Substitutions in a nanobody designed against a Thoeris anti-defense 2-like protein

The target was a Thoeris anti-defense 2-like domain-containing protein, possibly a single domain of it. Its binding site combined a helical stretch bearing acidic and hydrophobic side chains with an exposed strand and adjoining loops.

Target sequence: MPMAKKKQGMSFEMMMQNMEINPRQLYRRSSWKKTRTTYDYVFMMCEEELNEIIPFDKKYKMKPLLCRDQNGVITLGWLPTQEDIFANDWVEQGWDFNSKRKR

Starting nanobody sequence: QVQLQESGGGLVQPGGSLTLSCAASGYTDGIVLNGWFRQAPGKENEGVAAINWKSGRTTYADSVKGRFTISRDNAKDTVYLRMNSLKPEDTAIYYCASYKLYEEEFVITIYWGQGTQVTVSS

Co-folded model of the target and the binder:
Amino acid sequence: MPMAKKKQGMSFEMMMQNMEINPRQLYRRSSWKKTRTTYDYVFMMCEEELNEIIPFDKKYKMKPLLCRDQNGVITLGWLPTQEDIFANDWVEQGWDFNSKRKR
Amino acid sequence: QVQLQESGGGLVQPGGSLTLSCAASGYTDGIVLNGWFRQAPGKENEGVAAINWKSGRTTYADSVKGRFTISRDNAKDTVYLRMNSLKPEDTAIYYCASYKLYEEEFVITIYWGQGTQVTVSS
Repeated sequence: MPMAKKKQGMSFEMMMQNMEINPRQLYRRSSWKKTRTTYDYVFMMCEEELNEIIPFDKKYKMKPLLCRDQNGVITLGWLPTQEDIFANDWVEQGWDFNSKRKR
Repeated sequence: QVQLQESGGGLVQPGGSLTLSCAASGYTDGIVLNGWFRQAPGKENEGVAAINWKSGRTTYADSVKGRFTISRDNAKDTVYLRMNSLKPEDTAIYYCASYKLYEEEFVITIYWGQGTQVTVSS
């Protein structure tokens, strides 16, 4: 039986699994405000990227971190709320560089 | 607060060279990465080059490798992009960016310049 083709949100768990496969993919809650000049995304920052930005003592290395970019302010190690964890409105989002430039 | 001012853009013939400058002012302690981005009309914004503040390690888009060089003068708080062998496809507004780490908040804030136009045409 063919399933109806409709883009719907995914669970937090599915988003996290997808990020391990494709860490360059950006995600957002569909309920988060979005305008022509604003953006709000989460993504996974891998160890290599972290070491280029936040070099640590050579004895210790940063593990991959869940991050959230809110209009050019990137929270490293973003902590989702319980509402975020149980949400089912997580959607994939393409990068929109134009919104970064139009503030 | 970090303010960035680009300069050095202009009109140049194919095969020519330009050097872009990005002067940073304000509270520049904590900058960990500097980069150049570009956007041509009707096209997506593209990362061009980046330089790590402490290590000096550089990265480049494939489209500019071997032609463009990013560098930084720490004494002047200025980042440069030397562009050689320019092509019409390099025509764009070029933006510099500084990534500043706020260690207590564990946050990176991206500061952008206003952009400088580079036009490559015969």

Residues were numbered sequentially, without an antibody numbering scheme. Initially, the binder's CDR3 ran along the target strand, with F106, I108 and I110 forming backbone hydrogen bonds to target L76, I74 and G72, respectively. Binder V32 in CDR1 touched target I53, N52 in CDR2 reached target E52, and framework N45 lay against target F97.

All structures were modelled, and each outcome came from comparing computed interfaces, with nothing measured. Every variant was made from, and compared with, the best design at that point, called the parent.

The first variant changed I to F at position 108, where the isoleucine lay against target I53, I74 and L76. A large loss in binding was predicted, and the complex could not be modelled with confidence. Both side chains are hydrophobic, so the rigid ring was probably the wrong size or shape for this space.

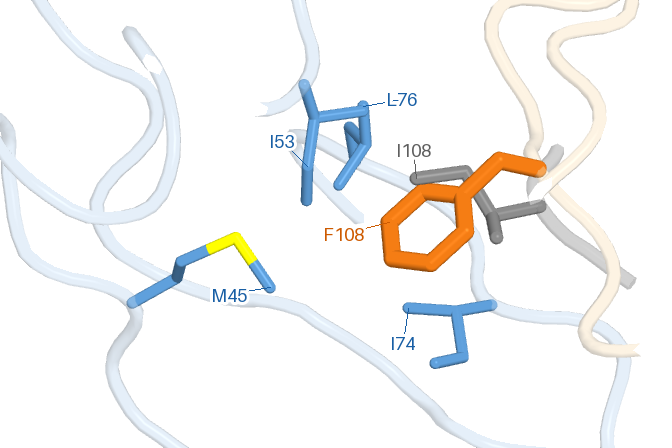
I to F at position 108 near target M45, I53, I74 and L76, with the old side chain gray, the new one orange and target residues blue. Dashes in these pictures mark polar contacts in a single prediction; the text counts only contacts that most of the models share.

Next came R to K at position 57 in CDR2, where the arginine only grazed target E52. Predicted binding was essentially unchanged, and the parent was kept. The lysine formed a salt bridge with E52, and binder L101 picked up target P55. An exposed salt bridge may add little, because both charges give up favorable contact with water.

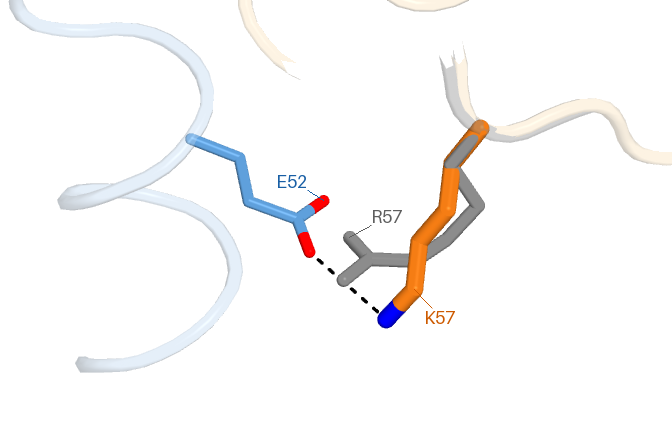
R to K at position 57 beside target E52, with the old binder laid onto the new pose.

Another variant combined R to Y at position 57, L to K at position 101, F to V at position 106 and I to L at position 108. Besides the contacts of R57 and I108 described above, L101 had touched target I54, and F106 had covered target I54, L65 and L76. This design was predicted to bind far worse and had no reliable placement. Adding charge and removing a ring at a hydrophobic patch could both have been costly, but the effects were inseparable.

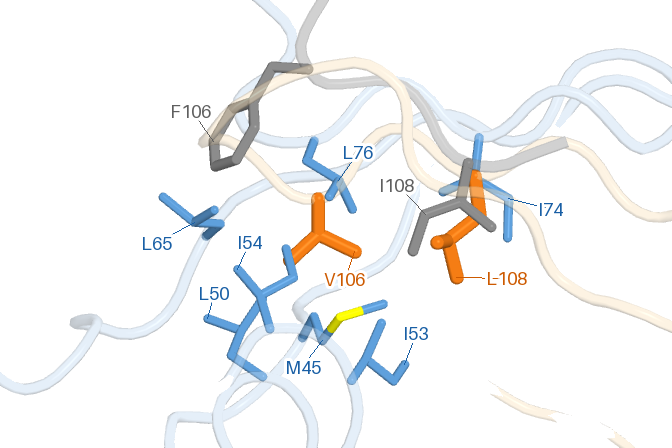
The substitutions at positions 106 and 108, laid onto the parent's pose, near target I53, I54, L65, I74 and L76.

The substitution of N to A at position 52 concerned a residue hydrogen-bonded to the backbone of target E52. The variant was predicted to bind better and became the parent. Alanine scarcely reached E52, but the binder shifted and its K54 gained a hydrogen bond to the backbone of target N51. Releasing the asparagine's bond may have let CDR2 settle more favorably.

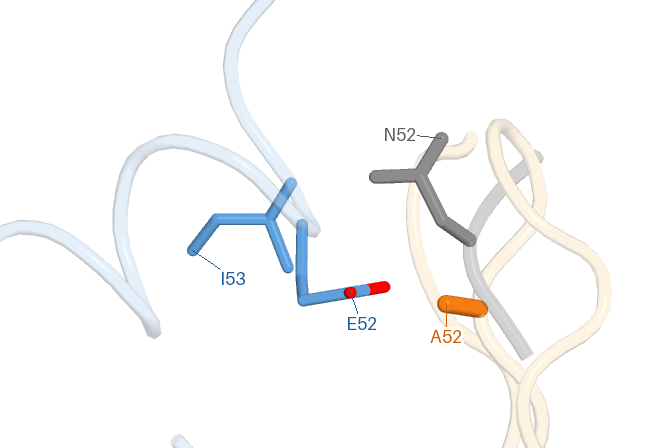
N to A at position 52 near target E52 and I53.

On this parent, V to E at position 32 was paired with I to F at position 108. The valine had rested on target I53, and the isoleucine on target I74 and L76. The pair was expected to give a much weaker binder, with no trustworthy pose. The phenylalanine had been unfavorable alone, so any further cost of placing a carboxylate beside I53 was unknown.

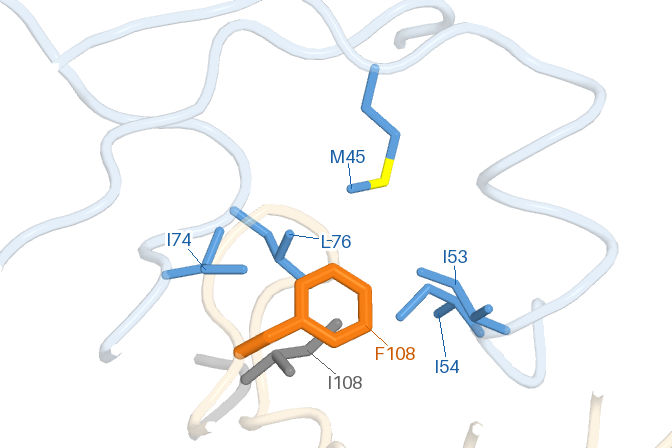
I to F at position 108, laid onto the parent's pose, near target I53, I74 and L76.

In CDR3, Y to H at position 99 replaced a residue in marginal contact with target K102. No clear change in binding was predicted, and the parent stayed. The pose moved, leaving the histidine just brushing target I74. Neither ring appeared to contribute much in these poses.

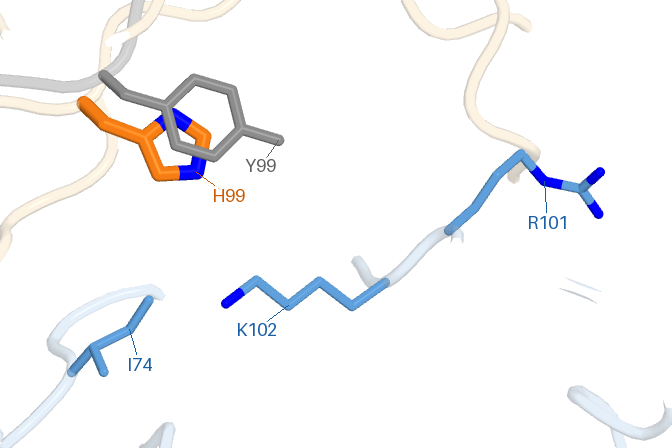
Y to H at position 99 near target I74, R101 and K102.

A broader variant carried A to K at position 52, S to E at position 55, R to Y at position 57 and L to W at position 101. In the parent, A52 grazed target E52, S55 hydrogen-bonded to it, R57 formed a salt bridge with it, and L101 touched target P55. Predicted binding stayed about level, so the substitutions were not retained.

In a shifted pose, all the new CDR2 residues lay against target F56. Binder K52 hydrogen-bonded to the backbone of target N51 and I54, E55 to that of F56, and W101 covered target I54, Y60 and L76. However, E55 sat near the like charge of target D57, binder K54 lost its hydrogen bond, and binder I110 no longer packed against target G72. Gains and costs plausibly cancelled.

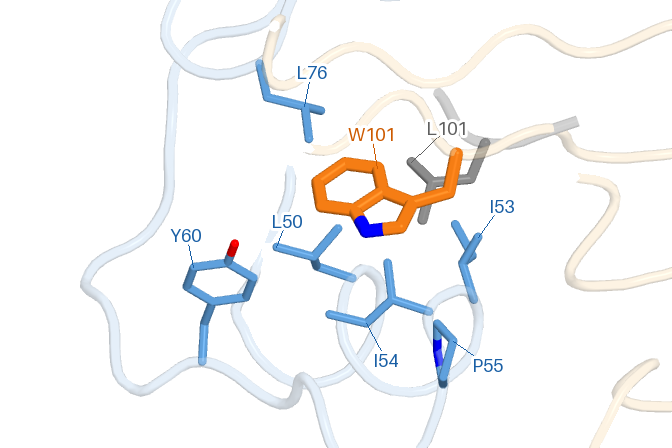
L to W at position 101 near target I54, P55, Y60 and L76.

The next substitution was I to F at position 110, a residue that lay against target G72 and shared a backbone hydrogen bond with it. The result was a large predicted loss, without a dependable model of the complex. Isoleucine's branched side chain favors strand geometry, and a bulkier ring may have disturbed the close backbone pairing.

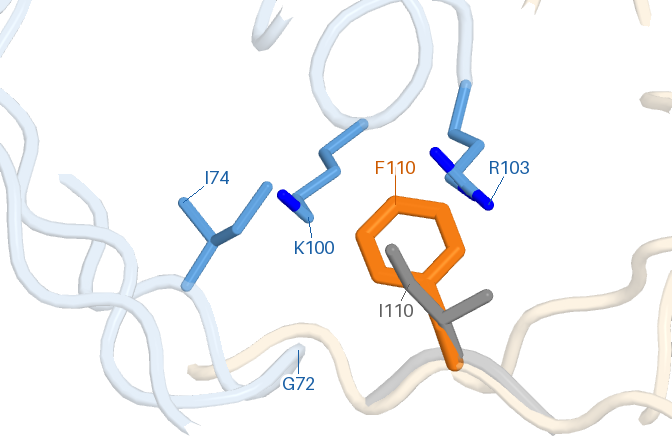
I to F at position 110 near target G72, I74, K100 and R103.

L to N at position 33 was then combined with R to I at position 57. The leucine had lightly touched target R103, and the arginine had formed the salt bridge with target E52. The variant was predicted to bind much worse. In its altered pose, N33 only skimmed target I53 and K100, and I57 made no consistent contact. Binder K54 and S55 lost their hydrogen bonds, and F106 left target L65. A loosened CDR2 may explain the result, although neither substitution was isolated.

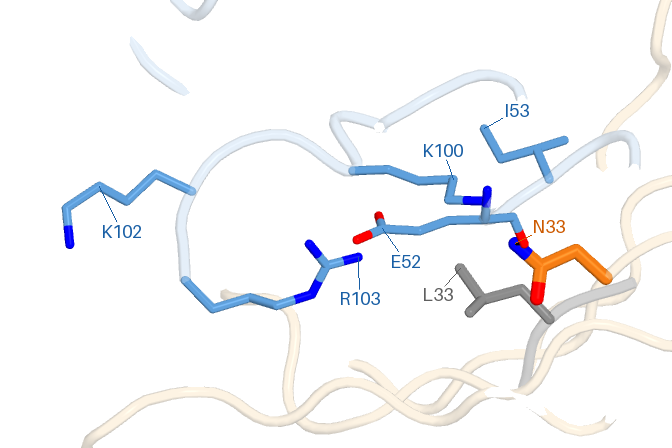
L to N at position 33 near target I53, K100 and R103.

Another pairing was L to Y at position 33 with L to D at position 101, replacing residues that grazed target R103 and rested on target P55, respectively. Predicted binding fell sharply, and the binder's placement became uncertain. Burying aspartate against a nonpolar surface is generally costly, but the tyrosine could also have contributed.

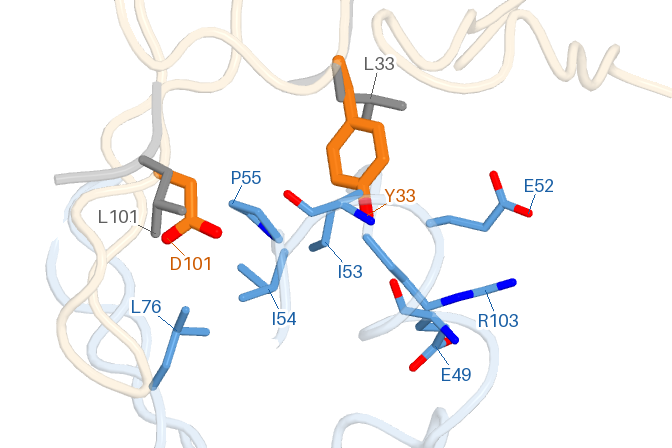
The substitutions at positions 33 and 101, laid onto the parent's pose, near target I53, I54, P55 and R103.

R to G at position 57 and L to P at position 101 together altered the binder residues contacting target E52 and P55. A far weaker binder was expected, and no convincing pose emerged. Glycine offers no charge and loosens a backbone, whereas proline restricts one, so either loop might have been distorted.

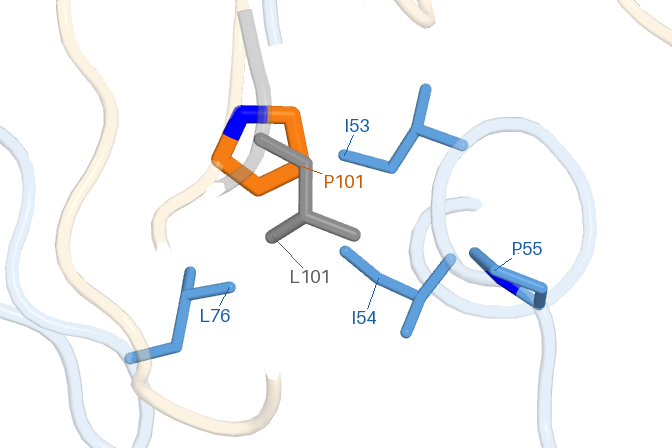
L to P at position 101, laid onto the parent's pose, near target I53, I54, P55 and L76.

The following variant had D to E at position 29 and A to W at position 52. The aspartate had no persistent target contact, and the alanine barely reached target E52. This brought a predicted gain, and the variant became the parent. The pose shifted, with W52 lying against target E49 and E52 and binder S55 adding a backbone hydrogen bond to E52. A broad ring can cover the nonpolar stems of glutamates. Since binder E29 made no steady contact, the tryptophan was the likelier cause, though it was not tested alone.

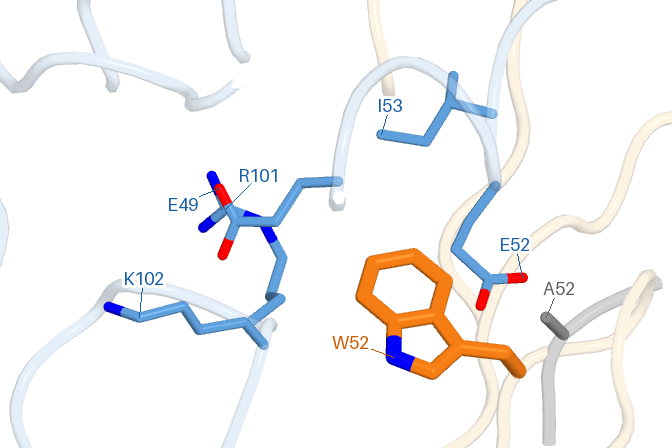
A to W at position 52 near target E49, E52 and I53.

In CDR1, V to S at position 32 accompanied L to P at position 33. The valine touched target I53, while the leucine now had no stable contact. Binding was predicted to be far worse, and the complex was poorly defined. Serine may have covered I53 less well, or proline may have bent the loop.

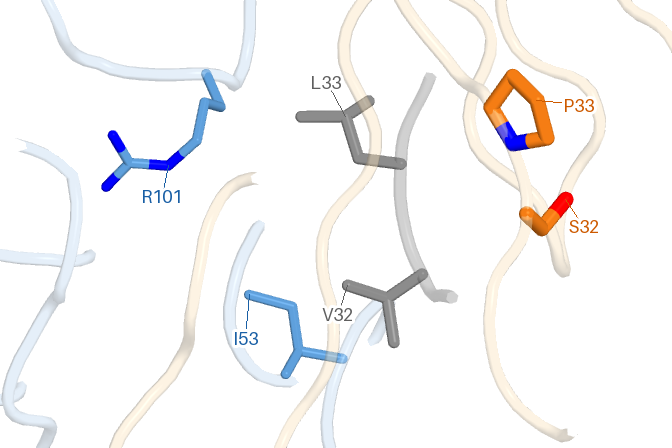
The substitutions at positions 32 and 33, laid onto the parent's pose, near target I53 and R101.

A further variant combined W to V at position 53, L to F at position 101, V to I at position 107 and T to R at position 109. Binder W53 had no steady contact, L101 touched target I53, V107 lay on target V73 and I74, and T109 grazed target G72 and V73. It was expected to be a stronger binder and replaced the parent. F101 spanned target I53, P55 and L76, while the other new residues kept their predecessors' contact patterns. Wider hydrophobic coverage was a plausible explanation, but no single substitution could be credited.

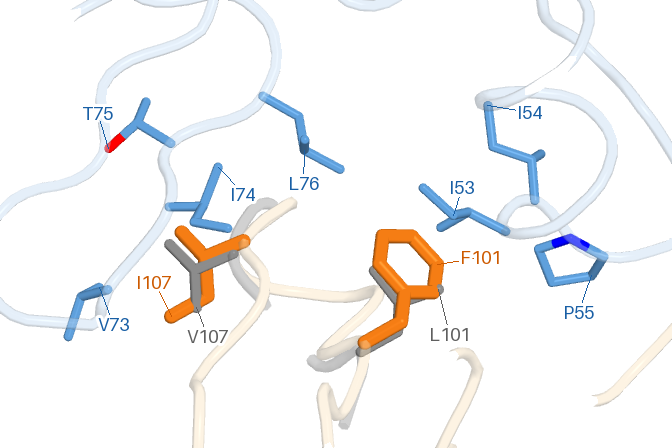
L to F at position 101 and V to I at position 107 near target I53, P55, V73, I74 and L76.

F to H at position 106 was next joined with I to G at position 107. The phenylalanine had packed against target I54 and L76, and the isoleucine against target V73 and I74. The variant was predicted to bind worse and was set aside. H106 kept the backbone hydrogen bond to L76 but lost the packing, and G107 only brushed I74 and L76. Backbone pairing apparently could not make up for the missing hydrophobic contact.

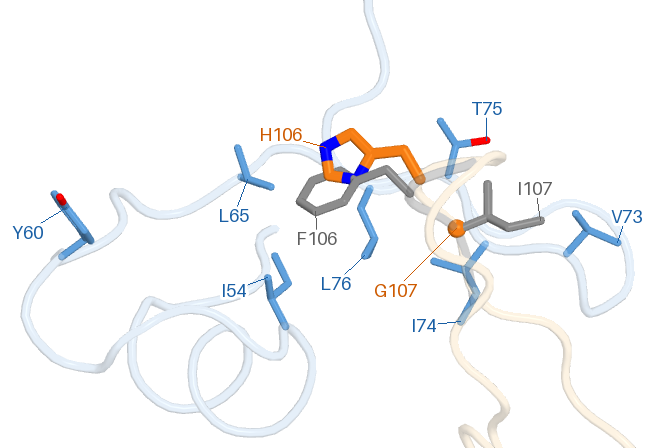
F to H at position 106 and I to G at position 107 near target I54, V73, I74 and L76.

W to Y at position 52 exchanged the ring lying against target E49, E52 and I53. Predicted binding was about the same, and the parent was retained. The tyrosine still covered both glutamates and hydrogen-bonded to E49. Binder S55 lost its backbone bond to E52, however, and F101 left target I53, which may have offset the new bond.

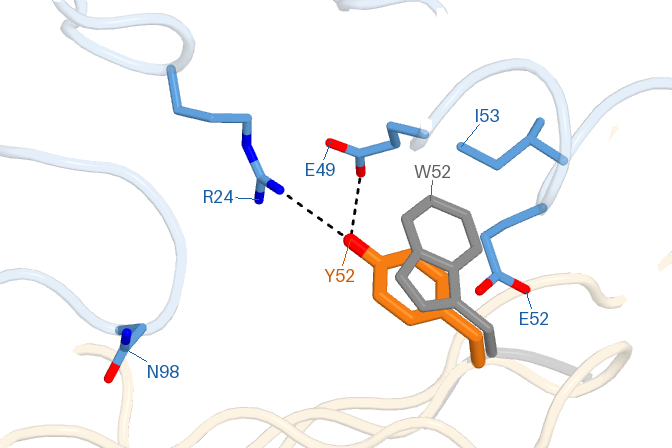
W to Y at position 52 near target E49, E52 and I53.

The best design therefore carried E29, W52, V53, F101, I107 and R109 in place of the starting residues. It was predicted to bind far better than the starting nanobody, and its interface was modelled with confidence.

Final sequence: QVQLQESGGGLVQPGGSLTLSCAASGYTEGIVLNGWFRQAPGKENEGVAAIWVKSGRTTYADSVKGRFTISRDNAKDTVYLRMNSLKPEDTAIYYCASYKFYEEEFIIRIYWGQGTQVTVSS

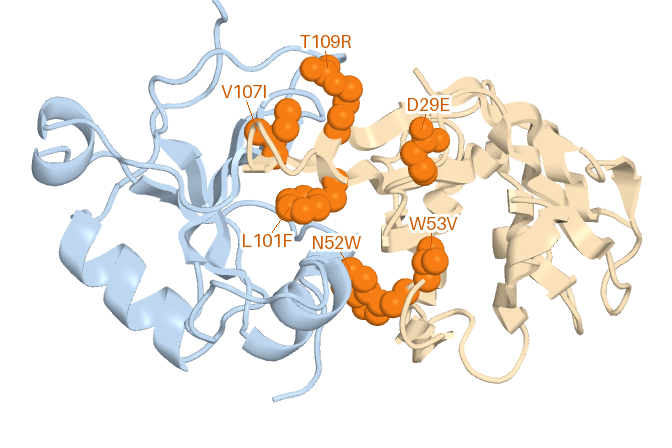
The final complex, with the target pale blue, the binder pale orange and side chains differing from the start shown as orange spheres.

Overall, the predictions favored a CDR3 paired through its backbone with target G72, I74 and L76, with hydrophobic side chains covering the surface around target I53, I54 and I74. On the binder, this meant isoleucine at 107, 108 and 110, phenylalanine at 101 and 106, and valine at 32. At the acidic helix, they favored tryptophan or tyrosine at binder position 52, supported by hydrogen bonds from K54 and S55 and by R57, which finally formed salt bridges with target E48 and E52. The clearest changes to avoid were phenylalanine at 108 or 110, each a large predicted loss on its own. Polar or charged residues at 32, 101 and 106, and glycine or proline in the contacting loops, were also disfavored, although that evidence came only from combined substitutions.